Designing a minibinder against a colicin E5 ribonuclease domain-containing protein

The surface covered by this binder was a long helical stretch of a colicin E5 ribonuclease domain-containing protein from Pectobacteriaceae. Leucine, isoleucine, alanine and tyrosine side chains ran along it, interspersed with serines and charged residues. The binder was a helical miniprotein of 63 residues.

Target sequence: MLNDPSETMFVLGDVYKEQALEYYGYLRSELLKSKELISNAEKSLIIAIESRKKAEQDKKTADQKLKDEQEKNKGKTPDIKFDDKIRDQLGTRGWTEKDVRDAVSKGAKGSAEDKRSPKKTPPDFLGRNDPASVYGESGKYVVVNDRTGEVVQVSDKNDPEWVDDSRIIWGK

Starting binder sequence: SLEPLIRYIEDFLDRLKEELRLDSDADIKGKAPDRSIISQVTGVLDIVKAANAVEAFLDYVNN

In the starting model, the binder's second helix followed the target from Lys17 to Ile38, and its first helix covered the stretch from target Ala41 to Arg52. Each new design was made by mutating the best design so far and was then compared with it. All structures and outcomes here were computed, not measured, and real binding may differ.

1. The modeled complex suggested that Asp23Met+Pro33Lys+Phe57Tyr tightened binding relative to the starting design. On the binder's second helix, Phe57 had rested against target Ala20. Tyrosine kept that contact, reached target Met9 and formed a hydrogen bond to the backbone of target Gly13, something the phenylalanine side chain, lacking a hydroxyl, could not do. In the binder's loop, Asp23 had grazed target Ala48, and methionine also grazed Arg52. Binder position 33 had no consistent contact before or after, although removing a proline may have steadied the second helix. Elsewhere, binder Glu19 gained contact with target Ala48, and binder Leu22 and Ile28 with target Arg52. No single mutation could be credited, and all three were carried forward.

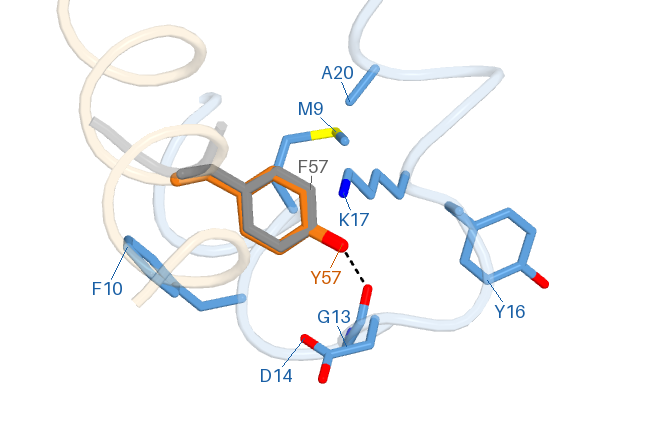
Phe57Tyr is shown with the old side chain in gray, the new one in orange and target residues, including Met9, Gly13 and Ala20, in blue. Here and below, any dashes link polar atoms that lie close in one sampled model; some don't hold up in repeat predictions, and the text doesn't count them.

2. For Val61Phe, the predicted binding verdict was unfavorable. Near the end of the binder's second helix, valine had touched target Asp14 and Lys17, whereas phenylalanine touched only Lys17. The ring probably fitted less well than a compact side chain beside these charged residues, a reminder that added bulk need not add contact. Val61 was retained.

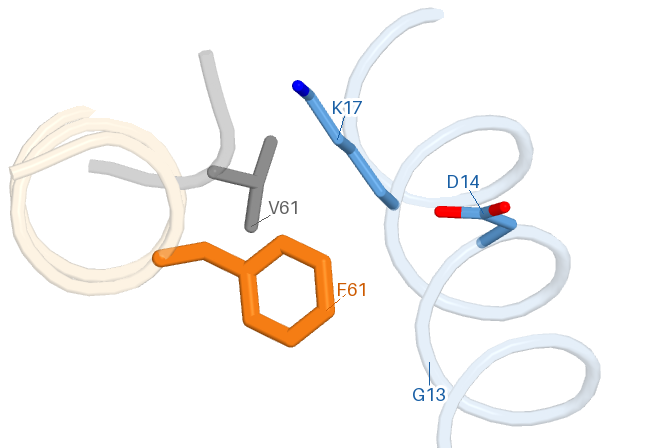
Val61Phe is shown beside target Gly13, Asp14 and Lys17.

3. With Leu22Tyr engineered into the binder, the target was expected to find it a much looser partner. Both side chains lay against target Arg52 from the binder's first helix, but binder Ile28 lost its contact with Arg52, and the distant binder Val44 lost target Leu37. A rigid aromatic ring may have shifted how the binder sat, although these changes did not fully explain so large an effect. Leu22 stayed.

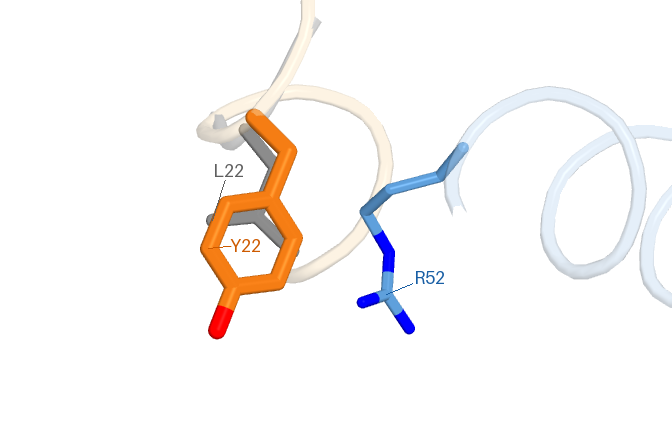
Leu22Tyr is shown beside target Arg52, with the old binder overlaid on the new pose.

4. In the Ile28Tyr mutant, computed target binding was enhanced. Isoleucine, early in the binder's second helix, had leaned against target Arg52, while tyrosine made no lasting contact with the target. The contacts therefore did not explain the gain, and an effect on the binder's own fold was only a possibility. Tyr28 was carried forward.

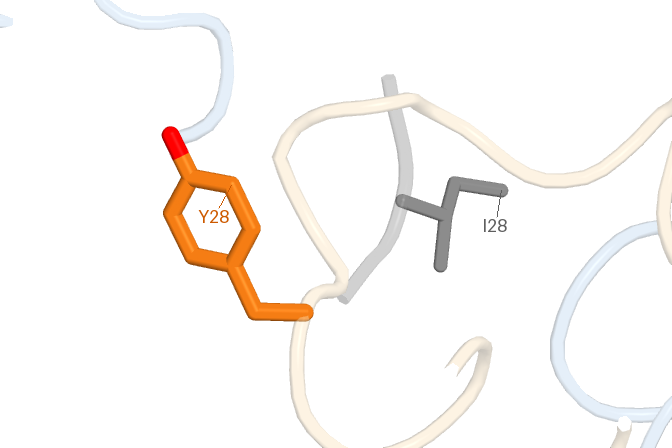
Ile28Tyr is shown as an overlay, with no target residue near enough to be drawn.

5. Predicted binding after Leu58Phe was worse than that of the best design so far. Late in the binder's second helix, leucine had nestled among target Ala20, Leu21 and Tyr24. Phenylalanine lost Tyr24, and although binder Ala51 picked up that residue, the hydrogen bond from binder Asn62 to target Lys17 disappeared. Since both side chains are hydrophobic, the result suggested that this patch also selected for shape. Leu58 was kept.

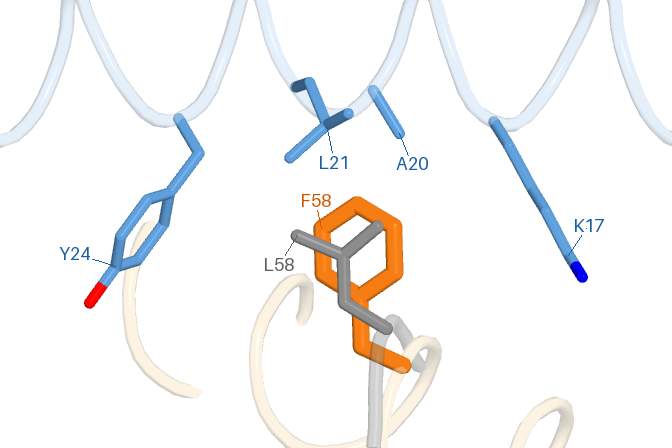
Leu58Phe is shown with target Lys17, Ala20, Leu21 and Tyr24.

6. Ile47Ser gave a worse binder in the model. From the middle of the binder's second helix, isoleucine had covered target Glu30 and Leu31, while serine only brushed Leu27 and Leu31. A small polar side chain presumably buried this largely nonpolar surface poorly. Binder Met23 settled against target Ala48, Ser51 and Arg52, but binder Glu19 lost target Leu45 and Ala48, and binder Val44 lost target Ile38. The mutation was dropped.

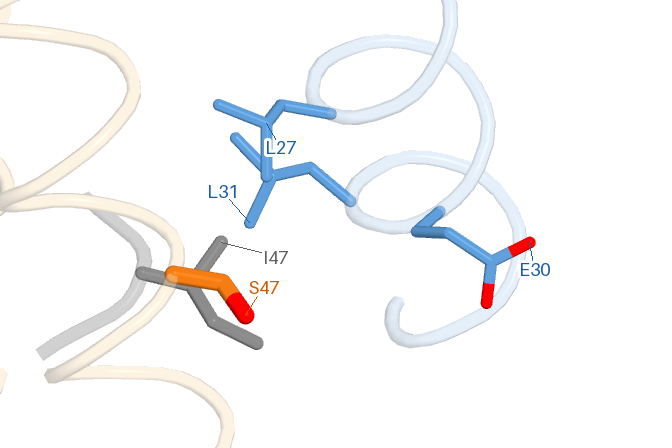
Ile47Ser is shown with target Leu27, Glu30 and Leu31.

7. The modeled complex suggested that Leu58Ile loosened binding compared with the best design so far. Isoleucine met the same target residues as leucine, namely Ala20, Leu21 and Tyr24, yet far along the interface binder Glu19 lost contact with target Leu45 and Ala48. Isoleucine branches closer to the backbone and favors helices less, so it may have altered the seating of the helix despite being the same size. Leucine again stayed.

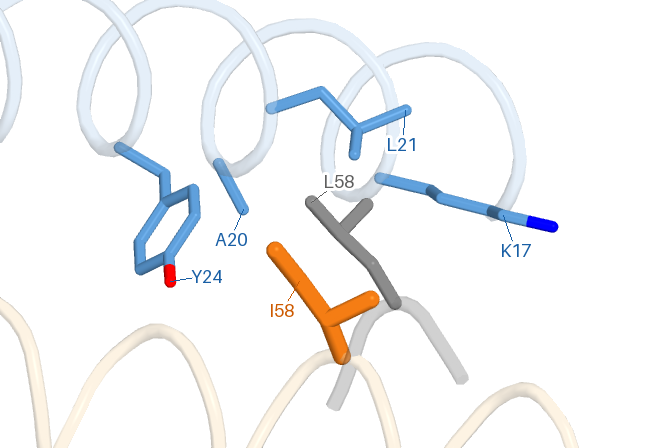
Leu58Ile is shown with target Lys17, Ala20, Leu21 and Tyr24.

8. The computed verdict on Ala26Glu was unfavorable for binding. This binder loop position had no persistent target contact as either alanine or glutamate, but binder Glu19 lost its close packing with target Ala48 and Arg52. Any effect was probably indirect, perhaps through an extra negative charge disturbing an already acidic part of the binder. Ala26 was retained.

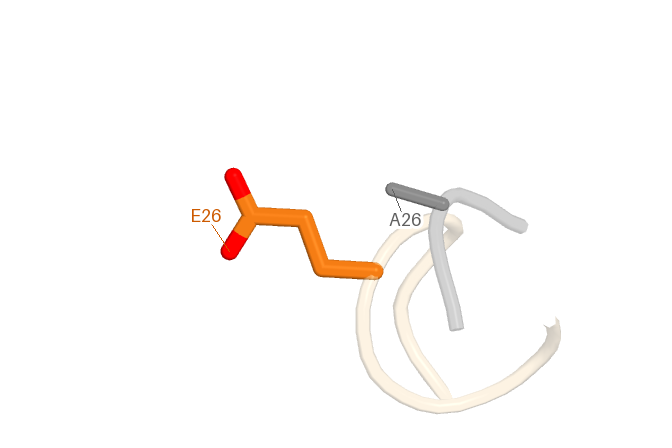
Ala26Glu is shown as an overlay, with no target residue near enough to be drawn.

9. Once Asp34Met was introduced, the binder was predicted to be a tighter partner for the target. Aspartate, in the binder's second helix, had made no regular target contact, and methionine just reached target Ala48. A flexible nonpolar chain suits an alanine neighbor, and methionine also favors helices more than aspartate does. Either might have helped, since so light a contact was a thin explanation alone. This became the best design so far.

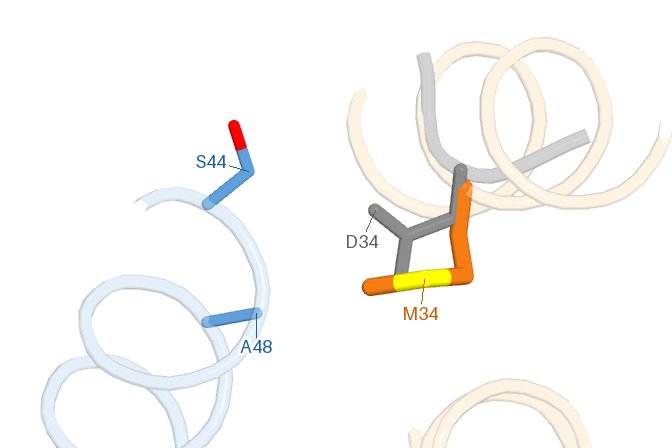
Asp34Met is shown with target Ser44 and Ala48.

10. In the Glu55Gln mutant, modeled target binding was essentially preserved. On the binder's second helix, glutamate had both lain against target Tyr24 and hydrogen bonded to it. Glutamine, similar in shape but uncharged, kept the packing without the bond. Neither the charge nor that bond therefore seemed to contribute much. With nothing gained, Glu55 stayed.

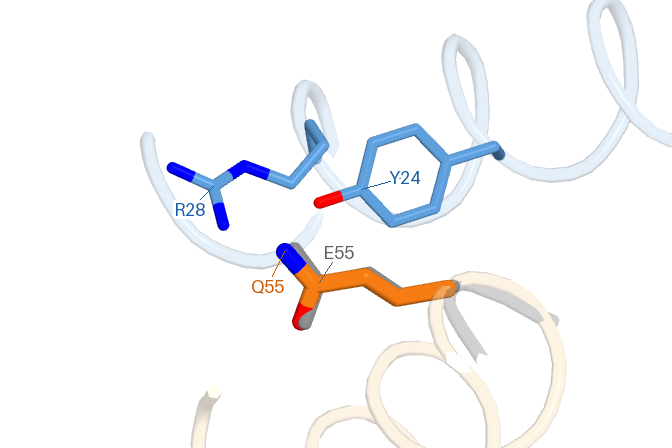
Glu55Gln is shown with target Tyr24 and Arg28.

11. After Val44Leu+Val54Ile+Leu58Ile, binding was expected to be worse than that of the best design so far. All three positions lay on the binder's second helix. Residue 44 kept target Ser34 and Ile38 but lost Leu37, residue 54 kept target Ala20, Tyr23 and Tyr24, and residue 58 kept target Leu21 and Tyr24 but lost Ala20. Binder Val41 and Ala50 also parted from target Ile38 and Leu27, respectively, while binder Ala51 gained target Tyr24. Leu58Ile had already been unfavorable alone, so the two valine replacements could not be judged from this result. None was kept.

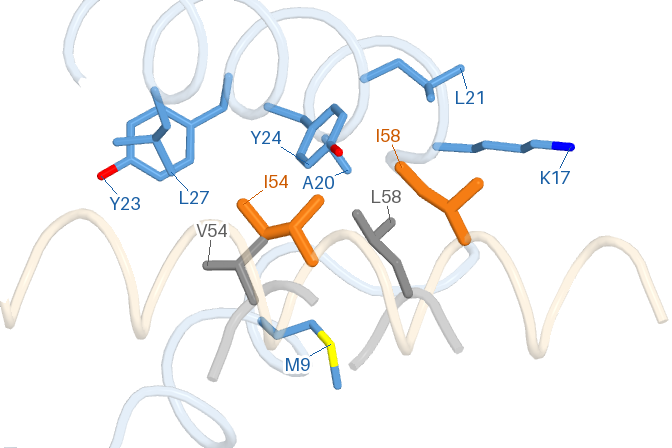
Val54Ile+Leu58Ile is shown with target residues including Ala20, Leu21, Tyr23 and Tyr24.

12. Leu2Pro+Leu22Ile+Val54Ala produced a worse predicted binder. Binder Val54 had spanned target Ala20, Tyr23 and Tyr24, but alanine reached only Tyr24. Near the binder's amino terminus, proline gave up the faint contacts of Leu2 with target Arg28 and Leu31, while binder residue 22 still met target Arg52. Binder Glu19 lost target Ala48, and binder Glu55 lost its hydrogen bond to target Tyr24. Reduced nonpolar coverage at position 54 was a plausible cause, but it was not isolated. All three mutations were discarded.

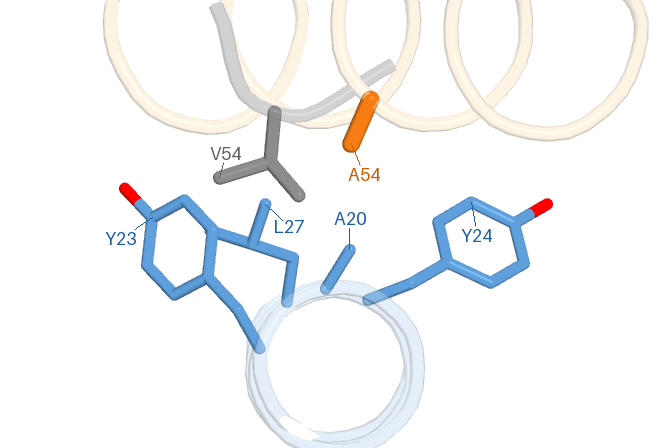
Val54Ala is shown with target Ala20, Tyr23, Tyr24 and Leu27.

13. According to the modeled complex, Leu22Trp loosened binding relative to the best design so far. Tryptophan, like leucine, rested on target Arg52. Binder Arg15 gained target Leu45 and binder Ile47 gained target Leu27, but binder Glu19 lost target Ala48 and binder Val44 lost target Leu37. That last loss had also accompanied tyrosine, suggesting that aromatic rings here disturbed the fit farther along. Size alone was not the explanation, because the smaller tyrosine had carried the heavier predicted penalty. Leu22 remained.

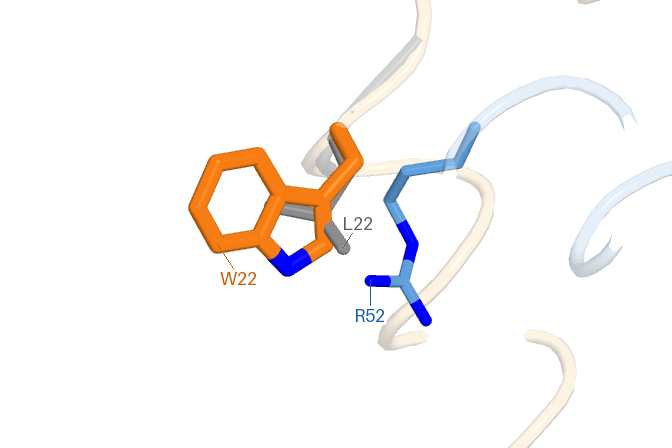
Leu22Trp is shown beside target Arg52, with the old binder overlaid on the new pose.

14. For Tyr8Gln, the predicted binding verdict was neutral. Tyrosine on the binder's first helix had hydrogen bonded to target Glu42, and glutamine made no stable target contact. Hydrogen bonds exposed to solvent compete with water and often add little, which may have been the case here. Tyr8 was left in place.

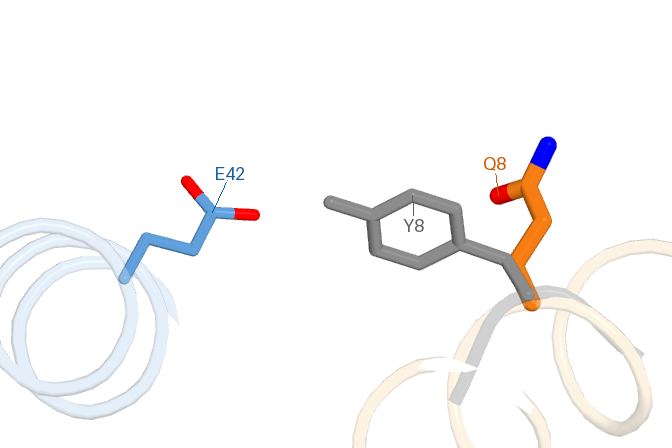
Tyr8Gln is shown beside target Glu42.

15. With Tyr8Trp built in, the target was expected to find the binder a roughly unchanged partner. Tryptophan exchanged the hydrogen bond to target Glu42 for packing against target Ile38 and Glu42. Since a hydrogen bond, ring packing and no stable contact had all fared alike, binder position 8 appeared to bear little of the load. The mutation was not adopted.

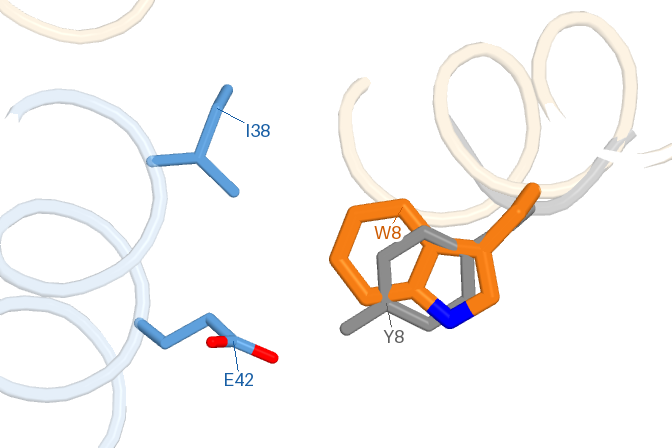
Tyr8Trp is shown with target Ile38 and Glu42.

16. In the Glu19Asp mutant, computed target binding was diminished. From the binder's first helix, glutamate had stretched along target Leu45, Ala48, Ile49 and Arg52 and formed a salt bridge with Arg52. Aspartate, shorter by one methylene, preserved the salt bridge but otherwise held only Leu45. Charge alone thus seemed insufficient, and glutamate's length probably let it cover nonpolar surface while pairing with the arginine. Glu19 was retained.

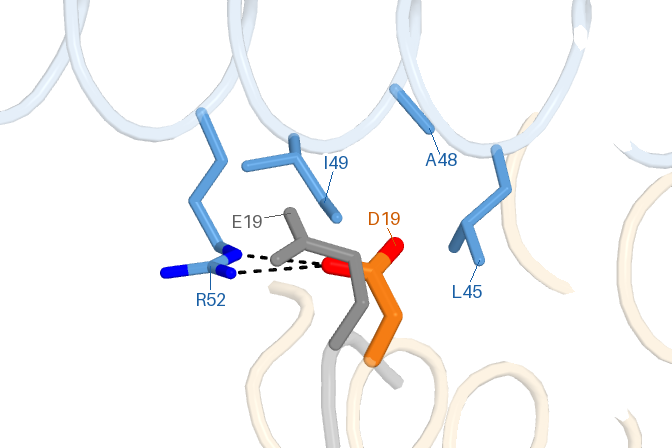
Glu19Asp is shown with target Leu45, Ala48, Ile49 and Arg52.

17. Predicted binding after Met23Gln was about on par with that of the best design so far. In the binder's loop, methionine had only skimmed target Arg52, and glutamine made similarly light contact with Ala48 and Arg52. A polar chain of similar length served about as well, which argued against this position being a hydrophobic anchor. Met23 stayed.

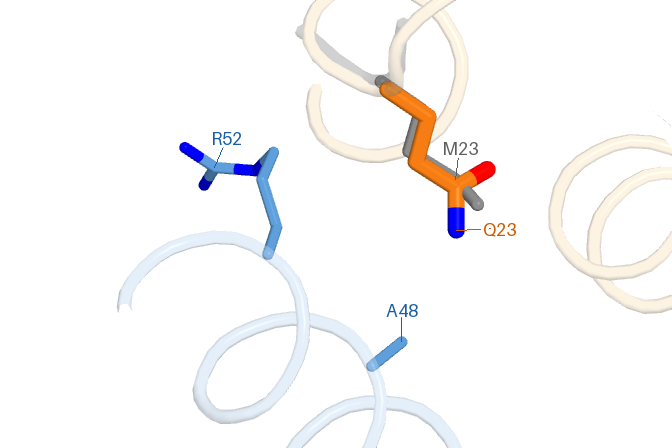
Met23Gln is shown with target Ala48 and Arg52.

18. Leu58Gly yielded a worse binder in the prediction. With the side chain gone, the contacts with target Ala20, Leu21 and Tyr24 vanished. Binder Glu55 also lost both its packing and its hydrogen bond with target Tyr24, and binder Val54 traded target Ala20 for Leu27. Glycine probably left the hydrophobic patch uncovered and may also have made the helix more flexible. Leu58 was kept.

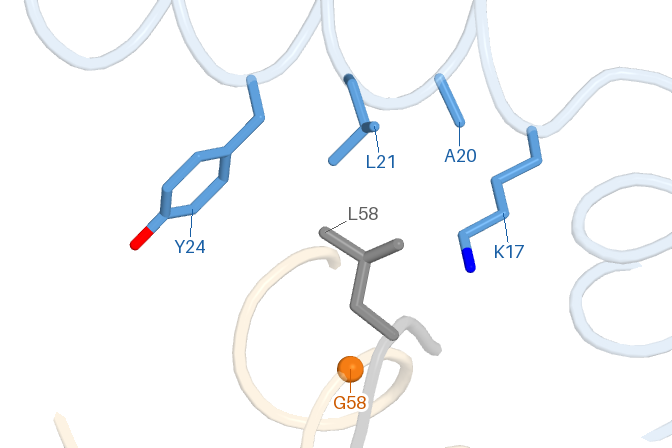
Leu58Gly is shown with target Lys17, Ala20, Leu21 and Tyr24.

The best design overall was design 9, which carried Asp23Met+Ile28Tyr+Pro33Lys+Asp34Met+Phe57Tyr. It ranked far above the starting design in predicted binding, and its interface was modeled with confidence.

Final binder sequence: SLEPLIRYIEDFLDRLKEELRLMSDADYKGKAKMRSIISQVTGVLDIVKAANAVEAYLDYVNN

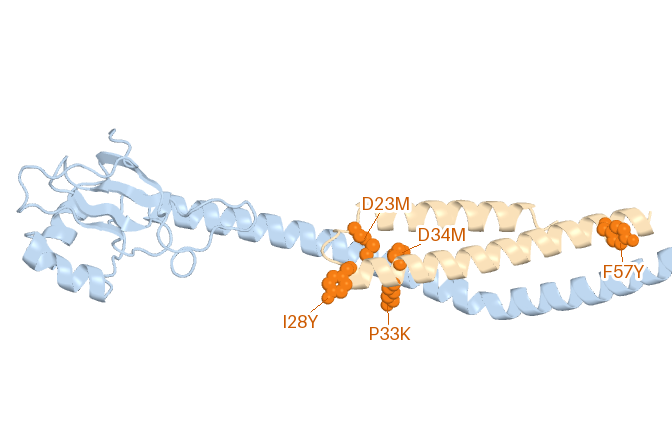
The whole final complex is shown with the target in pale blue, the binder in pale orange and the side chains that differ from the start as orange spheres.

Against this target, the predictions favored a long nonpolar helical face with closely matched side chains. The clearest preferences in the binder were leucine at 58 for target Ala20, Leu21 and Tyr24, isoleucine over a small polar residue at 47 for target Glu30 and Leu31, and compact valine at 61 beside target Lys17. Around target Arg52, they favored binder Glu19, which supplied both charge and reach, and binder Leu22. Binder Val44, Val54 and Tyr57 belonged to the favored face but were changed only in combinations, while contacts such as those of binder Phe12 and Leu16 with target Leu45 went untested.

Away from the main contacts, the predictions favored binder Tyr28 and Met34 for less certain reasons, and they tolerated glutamine at binder positions 8, 23 and 55, as well as tryptophan at 8. They argued against aromatic rings at binder positions 22, 58 and 61, isoleucine or glycine at 58, serine at 47, the shorter aspartate at 19 and glutamate at loop position 26.